Student: The target is a cupin 2 conserved barrel domain-containing protein from Bacteroidia. Its site lies mostly on strands and mixes greasy side chains with charged ones. How does a minibinder cover the grease while satisfying the polar groups around it?

The target sequence is MKGELNSKILVNRPDKQVVLTIIHKDTEIDSFQSDDSVTLFVVGGKLKLHTRKESIILKEGQLLKLHKKVNYSFTTWKETVFLLTIVNR

The starting binder is MKKKKAFLLIGNSSFEESSEEEDKKTLKLVLRAVKKLIPPLPDKIDKKIREILLKELEKIKEEYEKDPKKAKFLLEEAIELLEVLVDIIDQ

Tutor: It begins with an N-terminal loop hydrogen-bonded to the target's backbone, while its first and third helices supply hydrophobic contacts and salt bridges. All structures and outcomes here are computer predictions, with nothing measured at the bench. Each candidate is compared with the working design, the best one up to that point.

Student: What happens with A33I, in the binder's first helix?

Tutor: It underperforms badly in silico. Alanine rests against the target's V43, whereas the isoleucine version has no reliable predicted placement. There may be too little room for a branched side chain, so A33 stays.

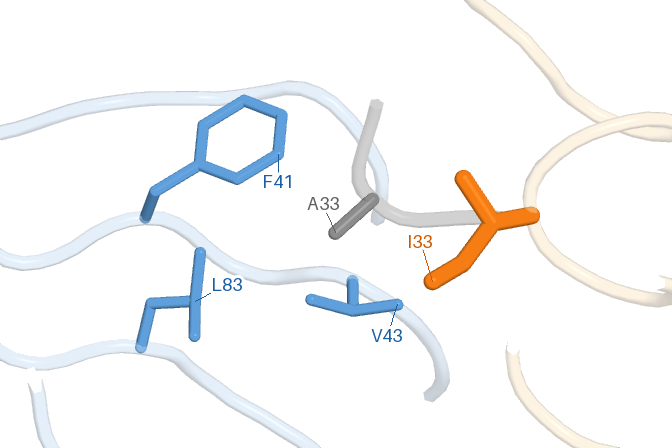
A33I is overlaid on the earlier pose near the target's F41, V43 and L83, with the old side chain gray, the new one orange and target residues blue. The close-ups each come from a single predicted structure, whose polar contacts are dashed; the description keeps to bonds found in a majority of the models.

Student: And K3S, in the N-terminal loop?

Tutor: This is expected to be a much weaker binder. Lysine lies along the target's D26 and T75, forms a salt bridge with D26 and hydrogen-bonds to the T76 backbone. With serine, the complex is too uncertain to read. A side chain that short probably cannot span those partners.

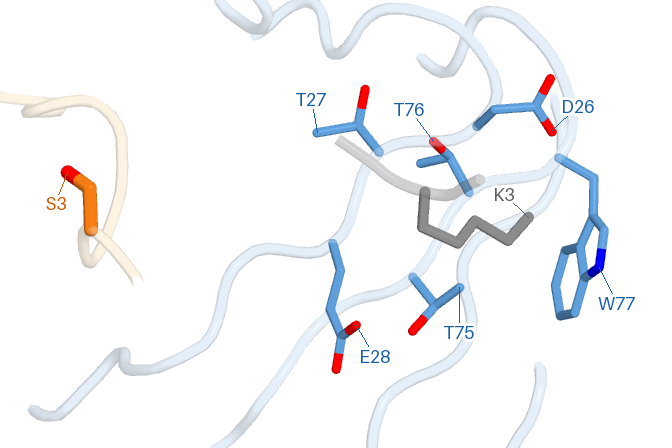
K3S is overlaid on the earlier pose beside the target's D26, T75 and T76.

Student: What about A6I, along the same loop?

Tutor: It falls far behind in silico. Alanine touches the target's E4 and shares a backbone hydrogen bond with E28. The variant has no dependable pose, so I can only infer that extra bulk disturbs this close approach of the backbones.

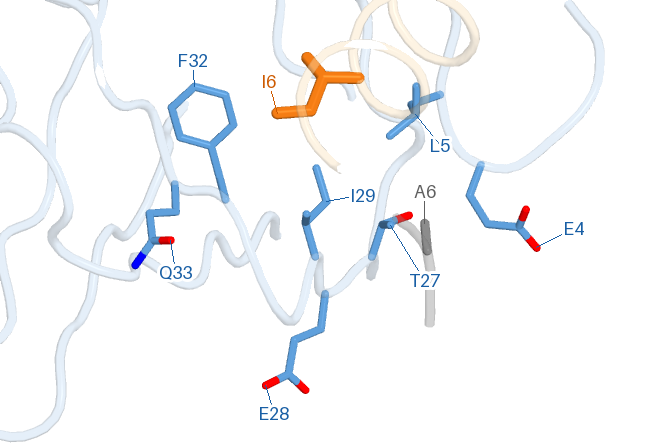
A6I is overlaid on the earlier pose near the target's E4, L5 and E28.

Student: How does the loop swap L9R fare?

Tutor: A far weaker binder is predicted. Leucine only grazes the target's S7, and the arginine version finds no convincing placement. That faint contact does not explain so large a loss.

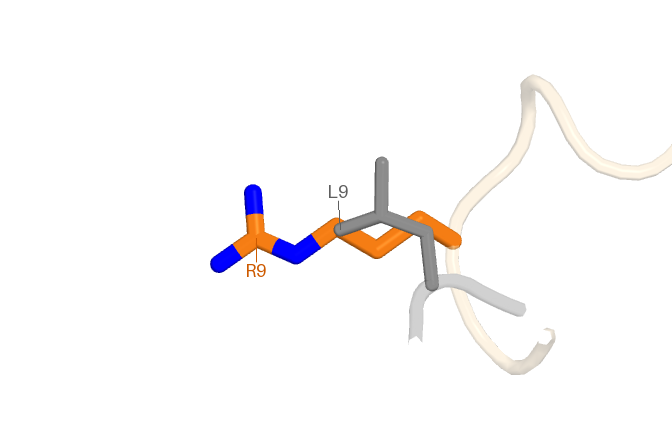
L9R is overlaid on the earlier pose, with no target residue near enough to draw.

Student: What does L37V do in the first helix?

Tutor: It underperforms by a wide margin in silico. Leucine leans on the target's F41, and with valine the binder's position becomes uncertain. Valine is shorter and less suited to helices, and either difference could matter.

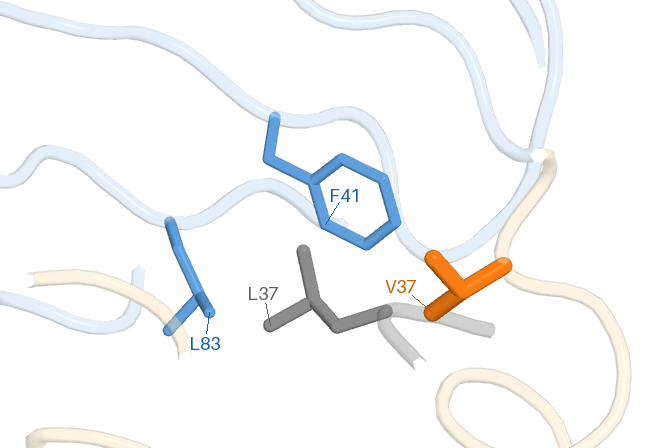
L37V is overlaid on the earlier pose by the target's F41 and L83.

Student: And K4M, back in the loop?

Tutor: Binding is expected to be much weaker. K4 touches the target's E4 while its backbone pairs with D26 and E28. Methionine could in principle pair the same way, but no trustworthy complex emerges, leaving the cause unclear. The starting sequence remains the working design.

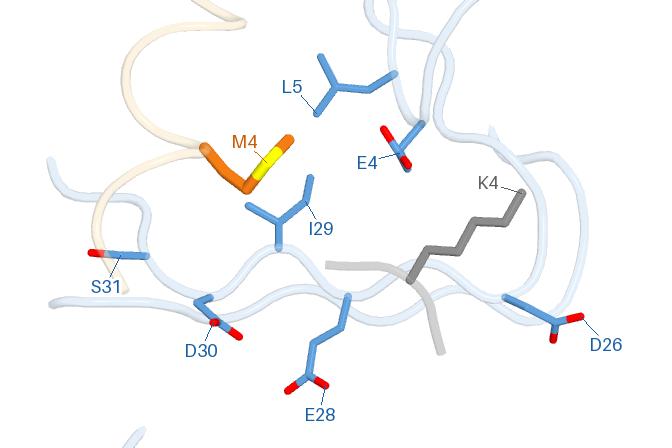
K4M is overlaid on the earlier pose near the target's E4, D26 and E28.

Student: What about P40Y, in the first helix?

Tutor: It outperforms the working design in silico. Proline has no consistent partner on the target. Tyrosine settles against the target's F41 and L63 and hydrogen-bonds to the backbone of G61 and L63, while the binder's A6 gains contact with the target's L5. The ring plausibly covers hydrophobic surface that proline leaves open. Y40 is carried forward.

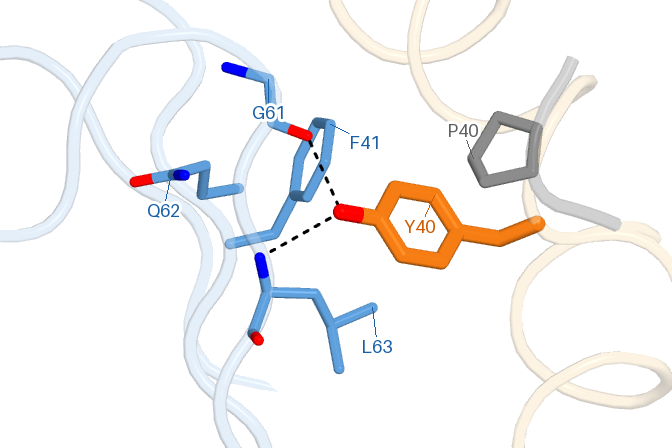
P40Y is shown with the target's F41, G61, Q62 and L63.

Student: How does F15Y, in the loop, compare?

Tutor: It runs level in silico. In the working design, phenylalanine touches the target's N6, while tyrosine only brushes K8 and I9. The added hydroxyl finds no evident partner, and F15 stays.

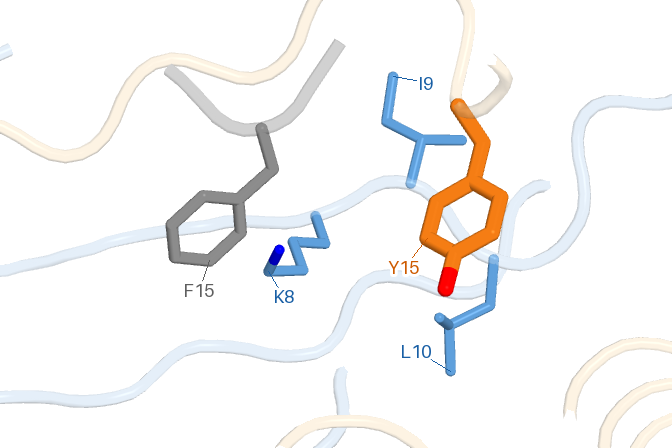
F15Y is shown near the target's K8, I9 and L10, with the old binder overlaid on the new pose.

Student: And K36L, in the first helix?

Tutor: This candidate is expected to be a stronger binder. Lysine touches the target's F41 and E60 and forms a salt bridge with E60. Leucine gives up the bridge, keeps both contacts and adds V43 and G61. Beside this greasy patch, nonpolar coverage seems worth more than an ion pair, especially as the binder's R32 also pairs with E60. L36 joins Y40 in the working design.

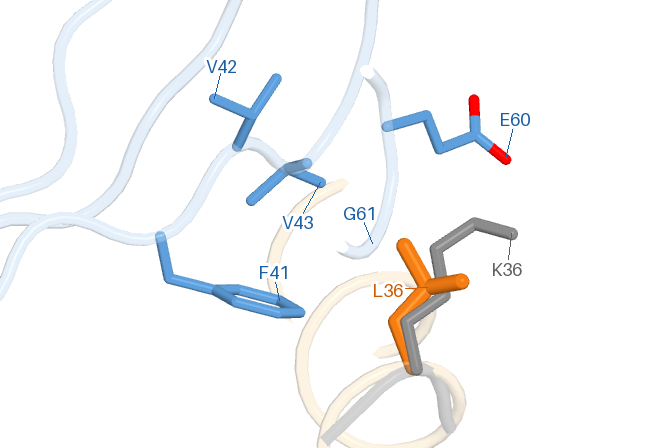
K36L is shown with the target's F41, V43, E60 and G61.

Student: What happens with Y40F?

Tutor: Predicted binding is about the same. Phenylalanine keeps tyrosine's contacts with the target's F41, G61 and L63 but loses the hydrogen bonds. Elsewhere, a salt bridge from the binder's K4 to the target's E4 disappears. This suggests that the ring supplies most of the benefit at position 40. Tyrosine is retained.

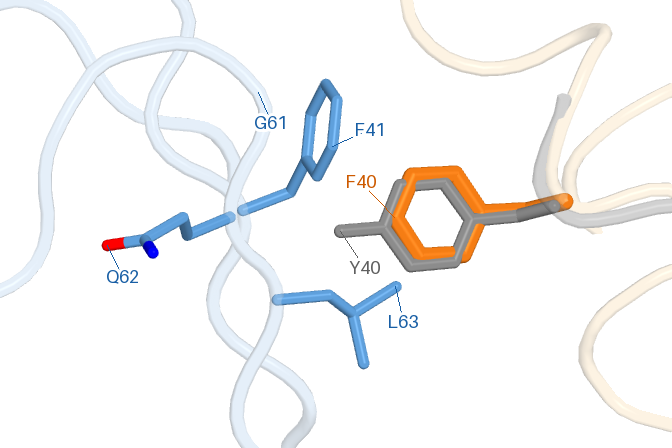
Y40F is shown beside the target's F41, G61 and L63.

Student: What about L8F, in the loop?

Tutor: It neither outperforms nor underperforms in silico. Leucine nestles against the target's I29 and F32, whereas phenylalanine merely skims L5, and the binder's A6 loses its own contact with L5. The contacts do not explain why these losses cost so little. L8 stays.

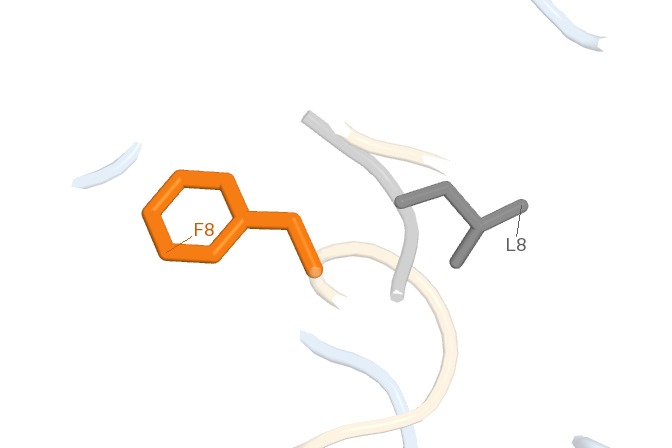
L8F is shown with the old binder overlaid on the new pose and no target residue close enough to draw.

Student: And K4N?

Tutor: It should bind about as well, by prediction. Asparagine loses the salt bridge to the target's E4 but still touches it, and the backbone pairing with D26 and E28 survives. The charge therefore looks dispensable here. Methionine's poor showing comes from the starting sequence, so it could reflect either the side chain or that different background. K4 is kept.

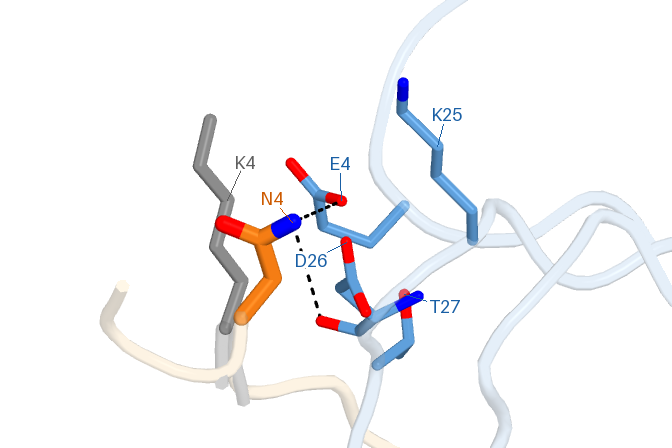
K4N is shown near the target's E4, D26 and T27.

Student: How does I89M do in the third helix?

Tutor: The result is a tie in silico. Both side chains make only glancing contact with the target's L63. The binder's V86 gains contact with the target's V18, while Y40 loses its hydrogen bond to the L63 backbone. Position 89 appears peripheral, and isoleucine remains.

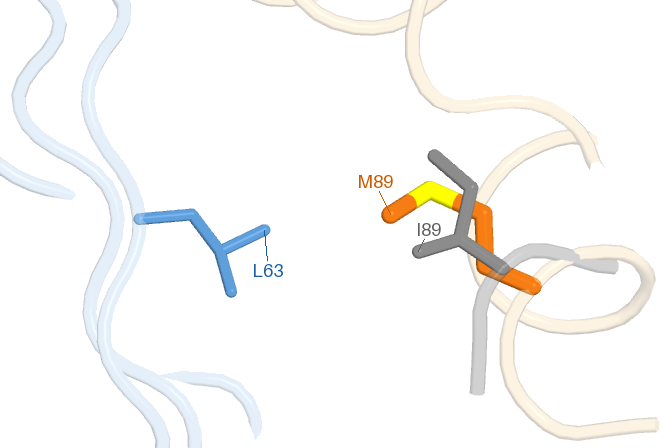
I89M is shown next to the target's L63.

Student: What about K3R?

Tutor: No real change in binding is expected. Arginine keeps the contacts with the target's D26 and T75 and the hydrogen bond to the T76 backbone. It adds T27 but lacks the salt bridge to D26. Taken with the serine result, this suggests that reach and hydrogen bonding matter more than that particular ion pair. Lysine stays.

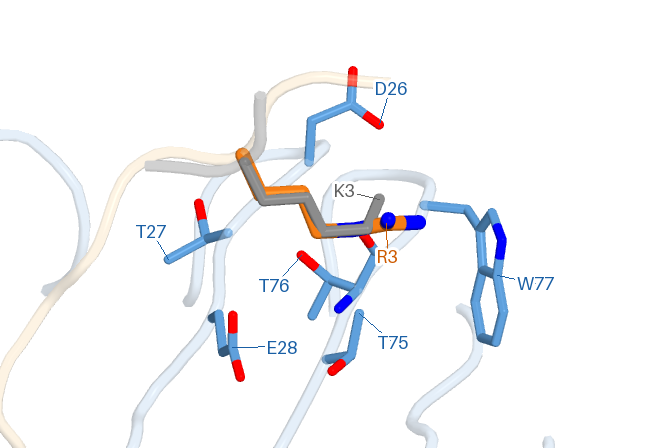
K3R is shown with the target's D26, T27, T75 and T76.

Student: And K5R, in the same loop?

Tutor: It matches the working design in silico. Both residues form salt bridges with the target's E28 and D30, though arginine loses lysine's snug contact with D30. Either positive group seems to suit this acidic pair, and K5 is retained.

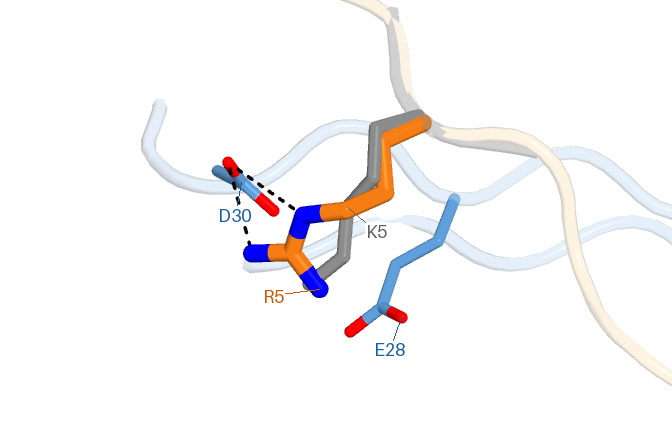
K5R is shown with the target's E28 and D30.

Student: What does L37V do with L36 and Y40 in place?

Tutor: It is again expected to be a far weaker binder. Valine still touches the target's F41, as leucine does, and the binder's Y40 loses its hydrogen bond to the target's L63 backbone. Y40F and I89M lose that bond harmlessly, so it is an unlikely explanation. A poorer fit or a less stable helix would agree with both valine results, but the contacts cannot settle it. L37 stays.

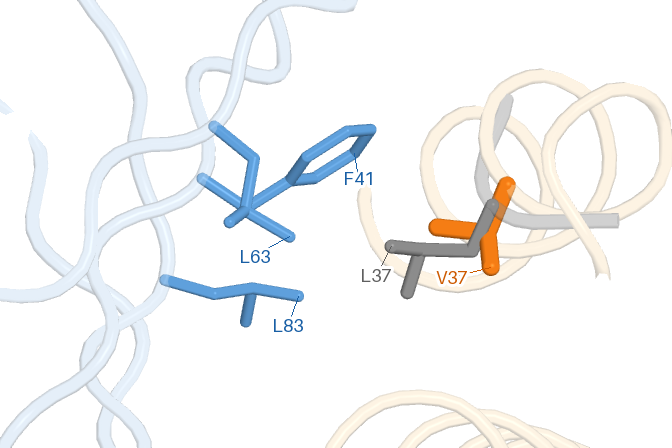
L37V is shown near the target's F41, L63 and L83.

Student: And K25I, in the first helix?

Tutor: Predicted binding hardly moves. Lysine just reaches the target's I22, and isoleucine makes no lasting contact. A greasy side chain presumably gains nothing without a surface to cover, so the swap is not adopted.

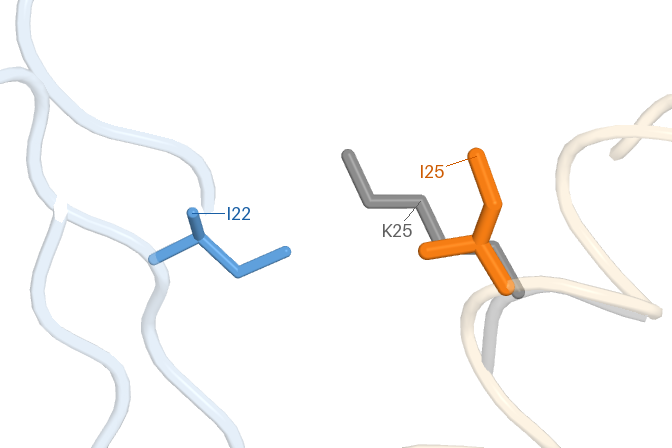
K25I is shown near the target's I22.

Student: Which design comes out best overall?

Tutor: The one carrying K36L/P40Y. It far outperforms the starting binder in silico, and its interface is predicted with confidence.

Its sequence is MKKKKAFLLIGNSSFEESSEEEDKKTLKLVLRAVKLLIPYLPDKIDKKIREILLKELEKIKEEYEKDPKKAKFLLEEAIELLEVLVDIIDQ

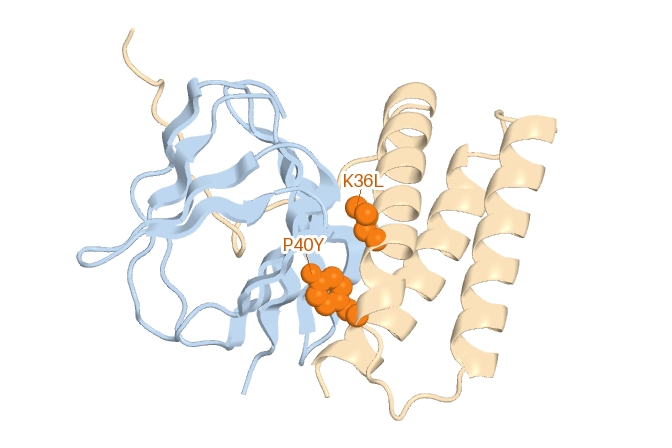
The final complex shows the target in pale blue, the binder in pale orange and the changed side chains of K36L/P40Y as orange spheres.

Student: So what does this target want from a binder?

Tutor: The predictions favor hydrophobic coverage of the target's F41, V43 and L63 by the first helix. On the binder, that means a small residue at 33, leucine at 36 and 37, and an aromatic ring at 40, with the hydroxyl optional. In the loop, they favor a long basic side chain at 3 and backbone pairing from positions 4 and 6 to the target's D26 and E28. Lysine and arginine serve equally at 5.

The modelled interface also rests on positions these candidates leave untested. The binder's I10, L29, V30, I79, L82 and V86 cover more of the strand surface. Its R32 pairs with the target's E60, and its E83, D87 and D90 meet the target's basic patch at R13 and K16.

The predictions argue against isoleucine at binder positions 6 and 33 and against serine at 3, methionine at 4 and arginine at 9, all judged on the starting sequence. Valine at 37 is the clearest thing to avoid, since it underperforms badly in both backgrounds.